Biochemist: The target is a DUF3791 domain-containing protein from Bacteroidales, possibly just one domain of it.

Its sequence is: MAREERNMIGYTVGLVSEFALRFDIRPRQAYAYLKRYKGIEHLQHHYGILHTQSFPDTVDVLAQVCQNNGGGLR

The starting design, an 87-residue minibinder, is: MSEELKELILKYGEQGDEDFEELYKSVEKVLDGEDASKENIISIIKSVKDPEVKELLVLDLIIAALFSGEISEKDMDEILEEYRKLQ

Here is the predicted structure of the unmutated complex.
Amino acid sequence: MAREERNMIGYTVGLVSEFALRFDIRPRQAYAYLKRYKGIEHLQHHYGILHTQSFPDTVDVLAQVCQNNGGGLR
Amino acid sequence: MSEELKELILKYGEQGDEDFEELYKSVEKVLDGEDASKENIISIIKSVKDPEVKELLVLDLIIAALFSGEISEKDMDEILEEYRKLQ
């Protein structure tokens, strides 16, 4: 449904913005990093659970996923 | 993501191997923030026949285009409306 897709897009945009704030980078840079190191893929695969958690907790999860996949942030 | 999306596109591709390769290149460009116009995204979505692949693509293409600054929220709503018509 288009409504569900709109919700997933909004969640992803919001989460990427929070990730950018946490690491003091621009949102576009955060998105590129998350996409490169499997963060966006993990979010999409686990959306049902992740979107019920707080943004800070989800940012922690995505930061760890990226580090496990070769990312250099923290 | 690019790897998983590539695998899905290949898995559900038909005998149009050349068409499939061109579709894949178009998708990669938009995901990298190039040629991420509303019209190009709609064209890509119309070219994809598999509804599961189409659903995954519409989300990735819109998000990439929003962060590249090439589409607005109004453009996003129009793309989603076109996607809904194809279901």
């Amino acid at each position: 449904m288009a409504r569900e897709e709109r919700n997933m897009i909004g969640y992803t945009v919001g989460l990427v913005s929070e990730f950018a704030l946490r690491f003091d980078i621009r949102p576009r840079q955060a998105y590129a990093y998350l996409k490169r190191y499997k963060g966006i893929e993990h979010l999409q695969h686990h959306y049902g659970i992740l979107h019920t958690q707080s943004f800070p907790d989800t940012v922690d999860v995505l930061a760890q996923v990226c580090q496990n996949n070769g990312g250099g942030l923290r | 993501m690019s790897e998983e999306l590539k695998e899905l596109i290949l898995k559900y591709g038909e005998q149009g191997d050349e068409d499939f390769e061109e579709l894949y290149k178009s998708v990669e460009k938009v995901l990298d923030g190039e040629d991420a116009s509303k019209e190009n995204i709609i064209s890509i979505i119309k070219s994809v026949k598999d509804p599961e692949v189409k659903e995954l693509l519409v989300l990735d293409l819109i998000i990439a285009a929003l962060f590249s600054g090439e589409i607005s929220e109004k453009d996003m709503d129009e793309i989603l409306e076109e996607y809904r018509k194809l279901q």

What is the site like?

Structural biologist: It is a mostly helical surface with both nonpolar and charged side chains. Every structure here is a model, and every effect on binding is computed from such models rather than measured. Each change is made to the incumbent, meaning the best design so far, and judged against it.

Biochemist: Does F67Q make the binder bind the target better?

Structural biologist: No, it is predicted to bind worse. An aromatic ring in binder helix 4 becomes a polar amide. Neither design has a reliable placement on the target, so blaming the lost nonpolar surface is only an inference.

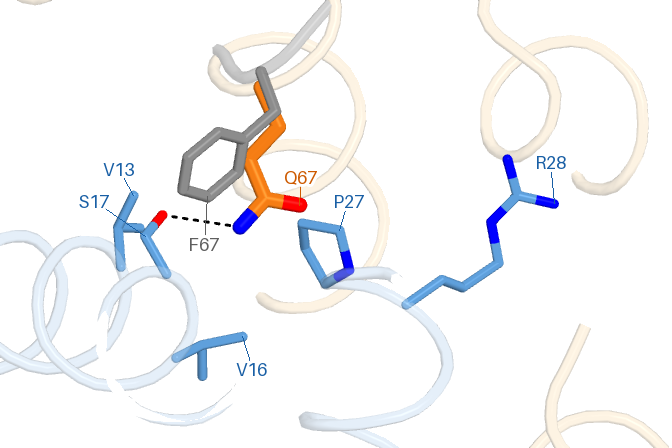
F67Q near target V13, V16 and P27, with the old binder laid onto the new pose; the old side chain is gray, the new one orange and target residues blue. These views use one predicted model apiece and draw its polar contacts as dashes; the text goes by what most predictions agree on, which may be fewer bonds.

Biochemist: If the incumbent acquires D60Y, which way does binding move?

Structural biologist: Downward, the prediction says. A small acid in helix 4 gives way to a bulky aromatic, but the docking is uncertain before and after, so no contact explains it.

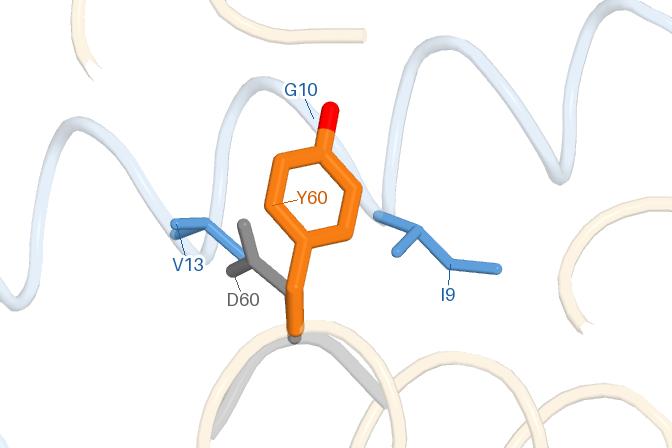
D60Y near target I9, G10 and V13, with the old binder laid onto the new pose.

Biochemist: Is binding preserved, improved or reduced following F67R?

Structural biologist: Reduced, in the model. The binder still finds no definite position. Like glutamine, arginine puts a polar group where the ring may be useful.

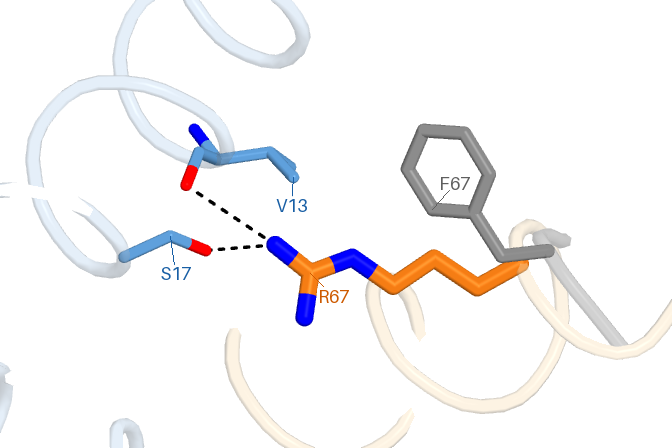
F67R near target V13 and S17, with the old binder overlaid on the new pose.

Biochemist: Does M1Y help?

Structural biologist: No, predicted binding stays about the same. The tyrosine, in the loop that begins the binder, rests against target K35, whereas the starting design has no dependable contacts. That brings no clear advantage, and methionine stays.

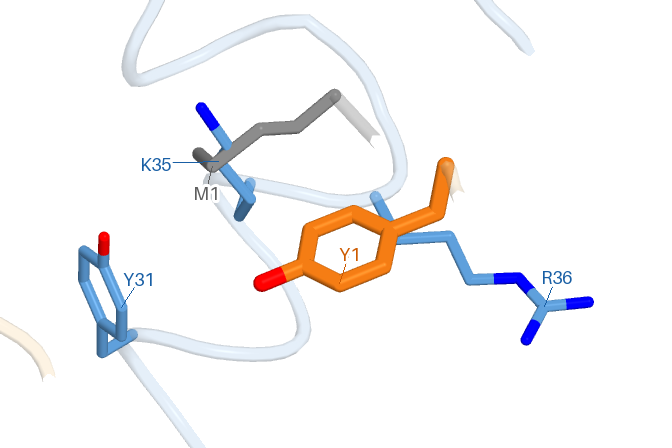
M1Y near target Y31, K35 and R36, with the old binder overlaid on the new pose.

Biochemist: Suppose the incumbent takes A64I. Where does binding go?

Structural biologist: Probably nowhere; the prediction is flat. Extra nonpolar bulk at this point in helix 4 leaves the binding mode unresolved.

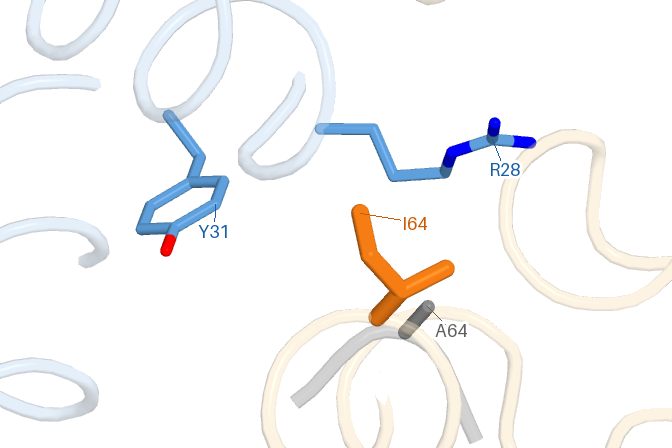
A64I near target R28 and Y31, with the old binder superposed on the new pose.

Biochemist: Does L80M preserve, improve or reduce binding?

Structural biologist: It reduces computed binding. Both side chains are nonpolar, so helix 5 may prefer leucine's branched shape here, though neither complex is certain enough to show why.

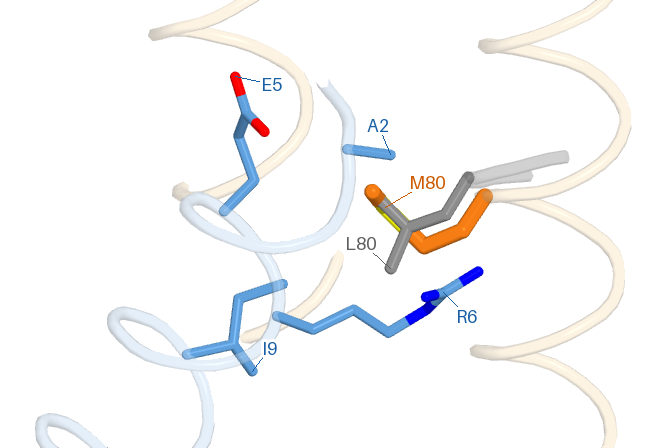
L80M with target A2, E5, R6 and I9.

Biochemist: Is the binder any better with I63A?

Structural biologist: No, it is expected to bind worse. Alanine strips most of a nonpolar side chain from helix 4. Lost packing is plausible, but both placements are doubtful.

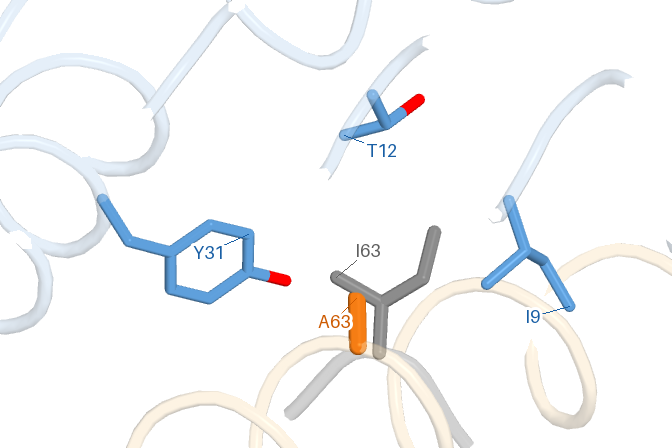
I63A with target I9, T12 and Y31.

Biochemist: And which direction would I63T take it?

Structural biologist: Most likely neither; modelled binding is level, and the docking remains unsettled. Threonine keeps isoleucine's branch near the backbone, which may be why it is tolerated where alanine is not. The starting design is still the incumbent.

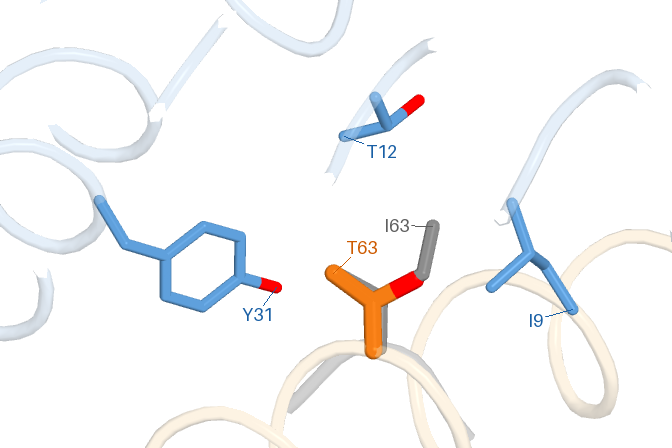
I63T with target I9, T12 and Y31.

Biochemist: After F67H, is binding preserved, improved or reduced?

Structural biologist: Reduced, by prediction. Histidine keeps a ring, but a smaller and more polar one. With no trustworthy contacts to inspect, I can only infer that phenylalanine's hydrophobic bulk matters.

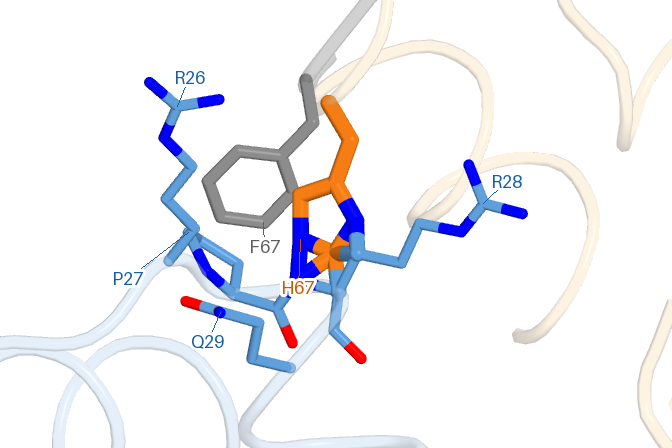
F67H near target R26, P27, R28 and Q29, with the old binder superposed on the new pose.

Biochemist: Does E55R make it bind better?

Structural biologist: Yes, predicted binding goes up sharply. The previously unsettled binder now takes a definite position, with R55 on helix 4 lying against target E5 and forming a salt bridge to it. The old glutamate would presumably repel that acid, so reversing the charge may turn repulsion into attraction. This design becomes the incumbent.

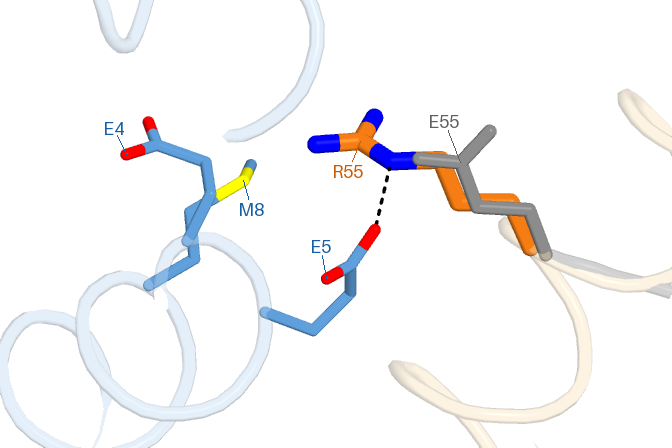
E55R with target E4, E5 and M8.

Biochemist: If that incumbent acquires E52A, where does binding move?

Structural biologist: Probably nowhere, according to the model. This also removes an acid from helix 4, but neither glutamate nor alanine keeps in contact with the target. Simply making the binder less negative seems insufficient.

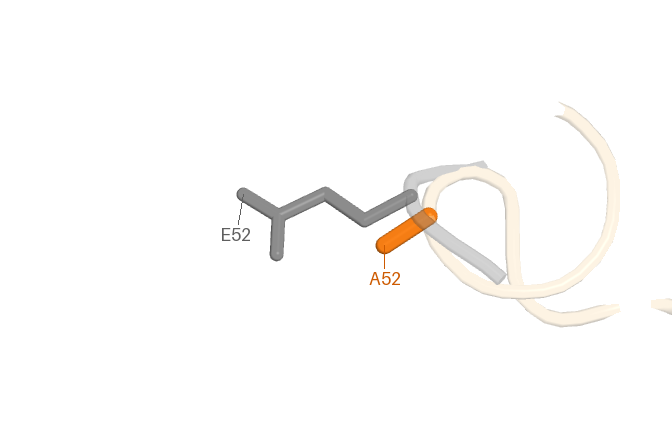
E52A, with no target residue close enough to draw.

Biochemist: Is binding preserved, improved or reduced with E18P?

Structural biologist: Preserved, as computed. Proline can stiffen a loop, but this binder loop position has no lasting contact with the target in either form. The change is not kept.

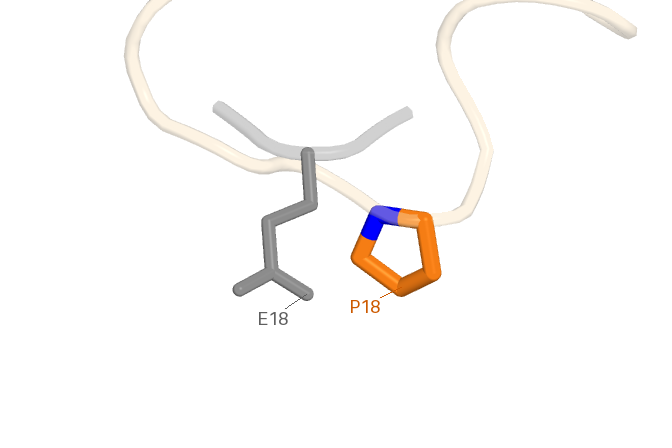
E18P, with no target residue within drawing range.

Biochemist: Does R55F strengthen binding?

Structural biologist: No, it is predicted to bind far worse. The salt bridge to target E5 disappears, and so does the well-defined docking. Phenylalanine is large and carries no negative charge, which suggests that arginine's positive charge matters beyond bulk or relief of repulsion.

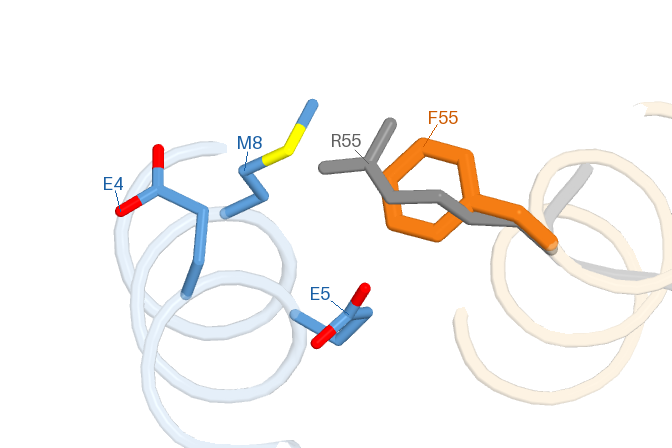
R55F near target E4, E5 and M8, with the variant laid onto the earlier design's pose.

Biochemist: Imagine I63L in the incumbent. Which way does binding go?

Structural biologist: Upward, the model indicates. Leucine nestles against target I9, T12 and Y31, just as isoleucine does, so the partners alone don't explain the gain. Branching farther from the backbone may fit this patch better, and leucine generally favors helices. It is carried forward alongside R55.

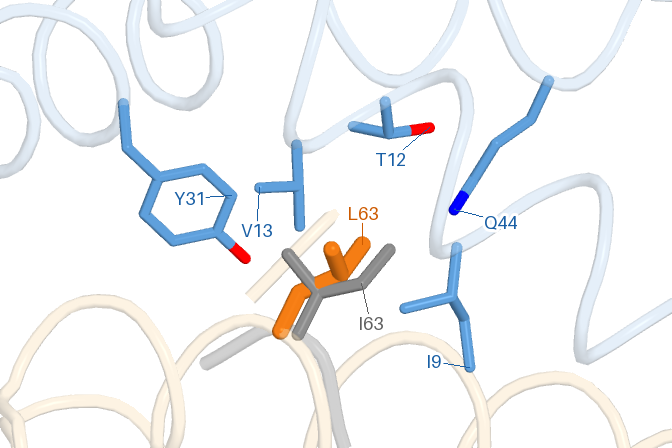
I63L with target I9, T12, V13, Y31 and Q44.

Biochemist: Does M76L leave binding preserved, improved or reduced?

Structural biologist: Preserved, in the prediction. Methionine on helix 5 touches target I9, and leucine reaches both I9 and R6. An added neighbor need not mean a better interface, and the incumbent keeps M76.

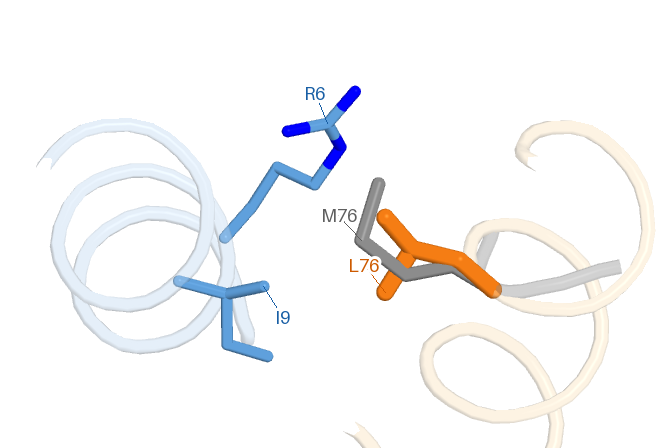
M76L with target R6 and I9.

Biochemist: Does F67R improve binding now that R55 and L63 are present?

Structural biologist: No, computed binding falls steeply. In the incumbent, F67 lies against target V13, V16, P27 and Y31; with arginine, the binder has no reliable placement. That patch is largely nonpolar, and burying a charge there is probably costly.

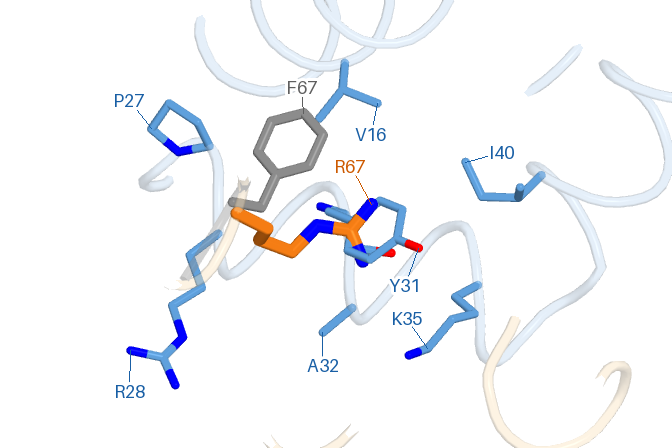
F67R near target V16, P27, R28 and Y31, with the variant laid onto the earlier design's pose.

Biochemist: Were the incumbent to acquire L80E, where would binding head?

Structural biologist: Far downward, by prediction. Leucine sits against target R6 and I9. Glutamate instead forms a salt bridge with R6, touches target M1 and hydrogen-bonds to its backbone, but loses I9. The new polar contacts apparently cannot repay the lost packing. Together with L80M, this suggests that both shape and nonpolar character count.

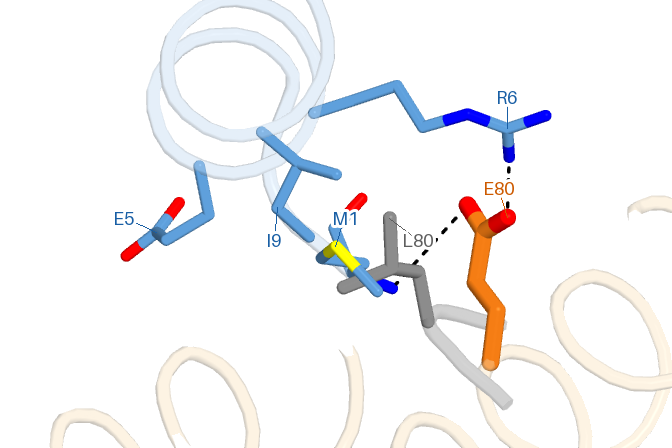
L80E with target M1, E5, R6 and I9.

Biochemist: Is binding preserved, improved or reduced following F67D?

Structural biologist: Greatly reduced, in the model. The ring's contacts with target V13, V16, P27 and Y31 give way to an uncertain docking. Short, charged aspartate seems unable to cover that patch, in keeping with the other polar replacements here. F67 stays.

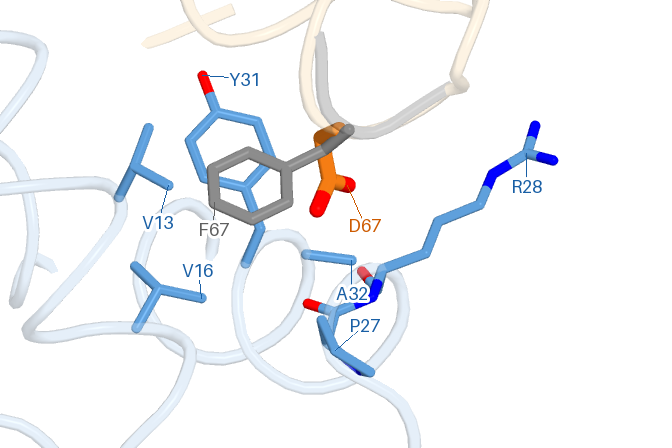
F67D near target V13, V16, P27 and Y31, with the variant overlaid on the earlier design's pose.

Biochemist: Does L31E make the binder bind better?

Structural biologist: Yes, predicted binding goes up, and the change is kept. L31, on binder helix 2, has a backbone hydrogen bond with target K35, while glutamate forms a salt bridge with that lysine. Elsewhere, binder D60 gives up a hydrogen bond to target Q44 and gains one to target Y31, plus a salt bridge to K35. Binder D32 also gains a backbone hydrogen bond with target R28. The benefit may come from this whole rearranged network.

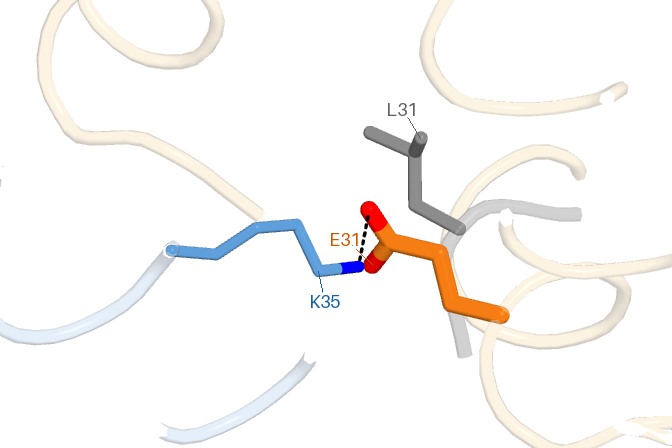
L31E with target K35.

Biochemist: Which design is best overall?

Structural biologist: The one carrying L31E+E55R+I63L. It is predicted to bind far better than the start, and its interface is modelled with confidence.

Its sequence is: MSEELKELILKYGEQGDEDFEELYKSVEKVEDGEDASKENIISIIKSVKDPEVKRLLVLDLILAALFSGEISEKDMDEILEEYRKLQ

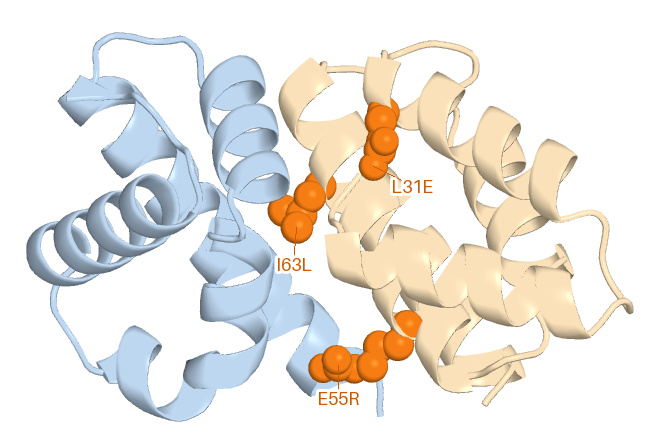
The whole final complex, with the target pale blue, the binder pale orange and the side chains of L31E+E55R+I63L as orange spheres.

Biochemist: So what does this target want from a binder?

Structural biologist: The predictions favor a nonpolar center flanked by complementary charges. On binder helix 4, they favor phenylalanine at 67, against target V13, V16, P27, R28 and Y31, and leucine at 63, against target I9, T12 and Y31. On helix 5, leucine at 80 covers target R6 and I9. Binder L59 and I62 also meet target I9, though no change tests them.

Around that center, the largest predicted gain comes from arginine at binder position 55, facing target E5. An acid is favored at binder position 31, where it joins D60 in pairing with target K35. Binder D77 pairs with target R6, but its contribution is untested.

The predictions argue against polar or charged residues at 67, glutamate or phenylalanine at 55, and trading leucine's packing at 80 for a salt bridge. In the starting design, whose placement is uncertain, they also disfavor alanine at 63, tyrosine at 60 and methionine at 80.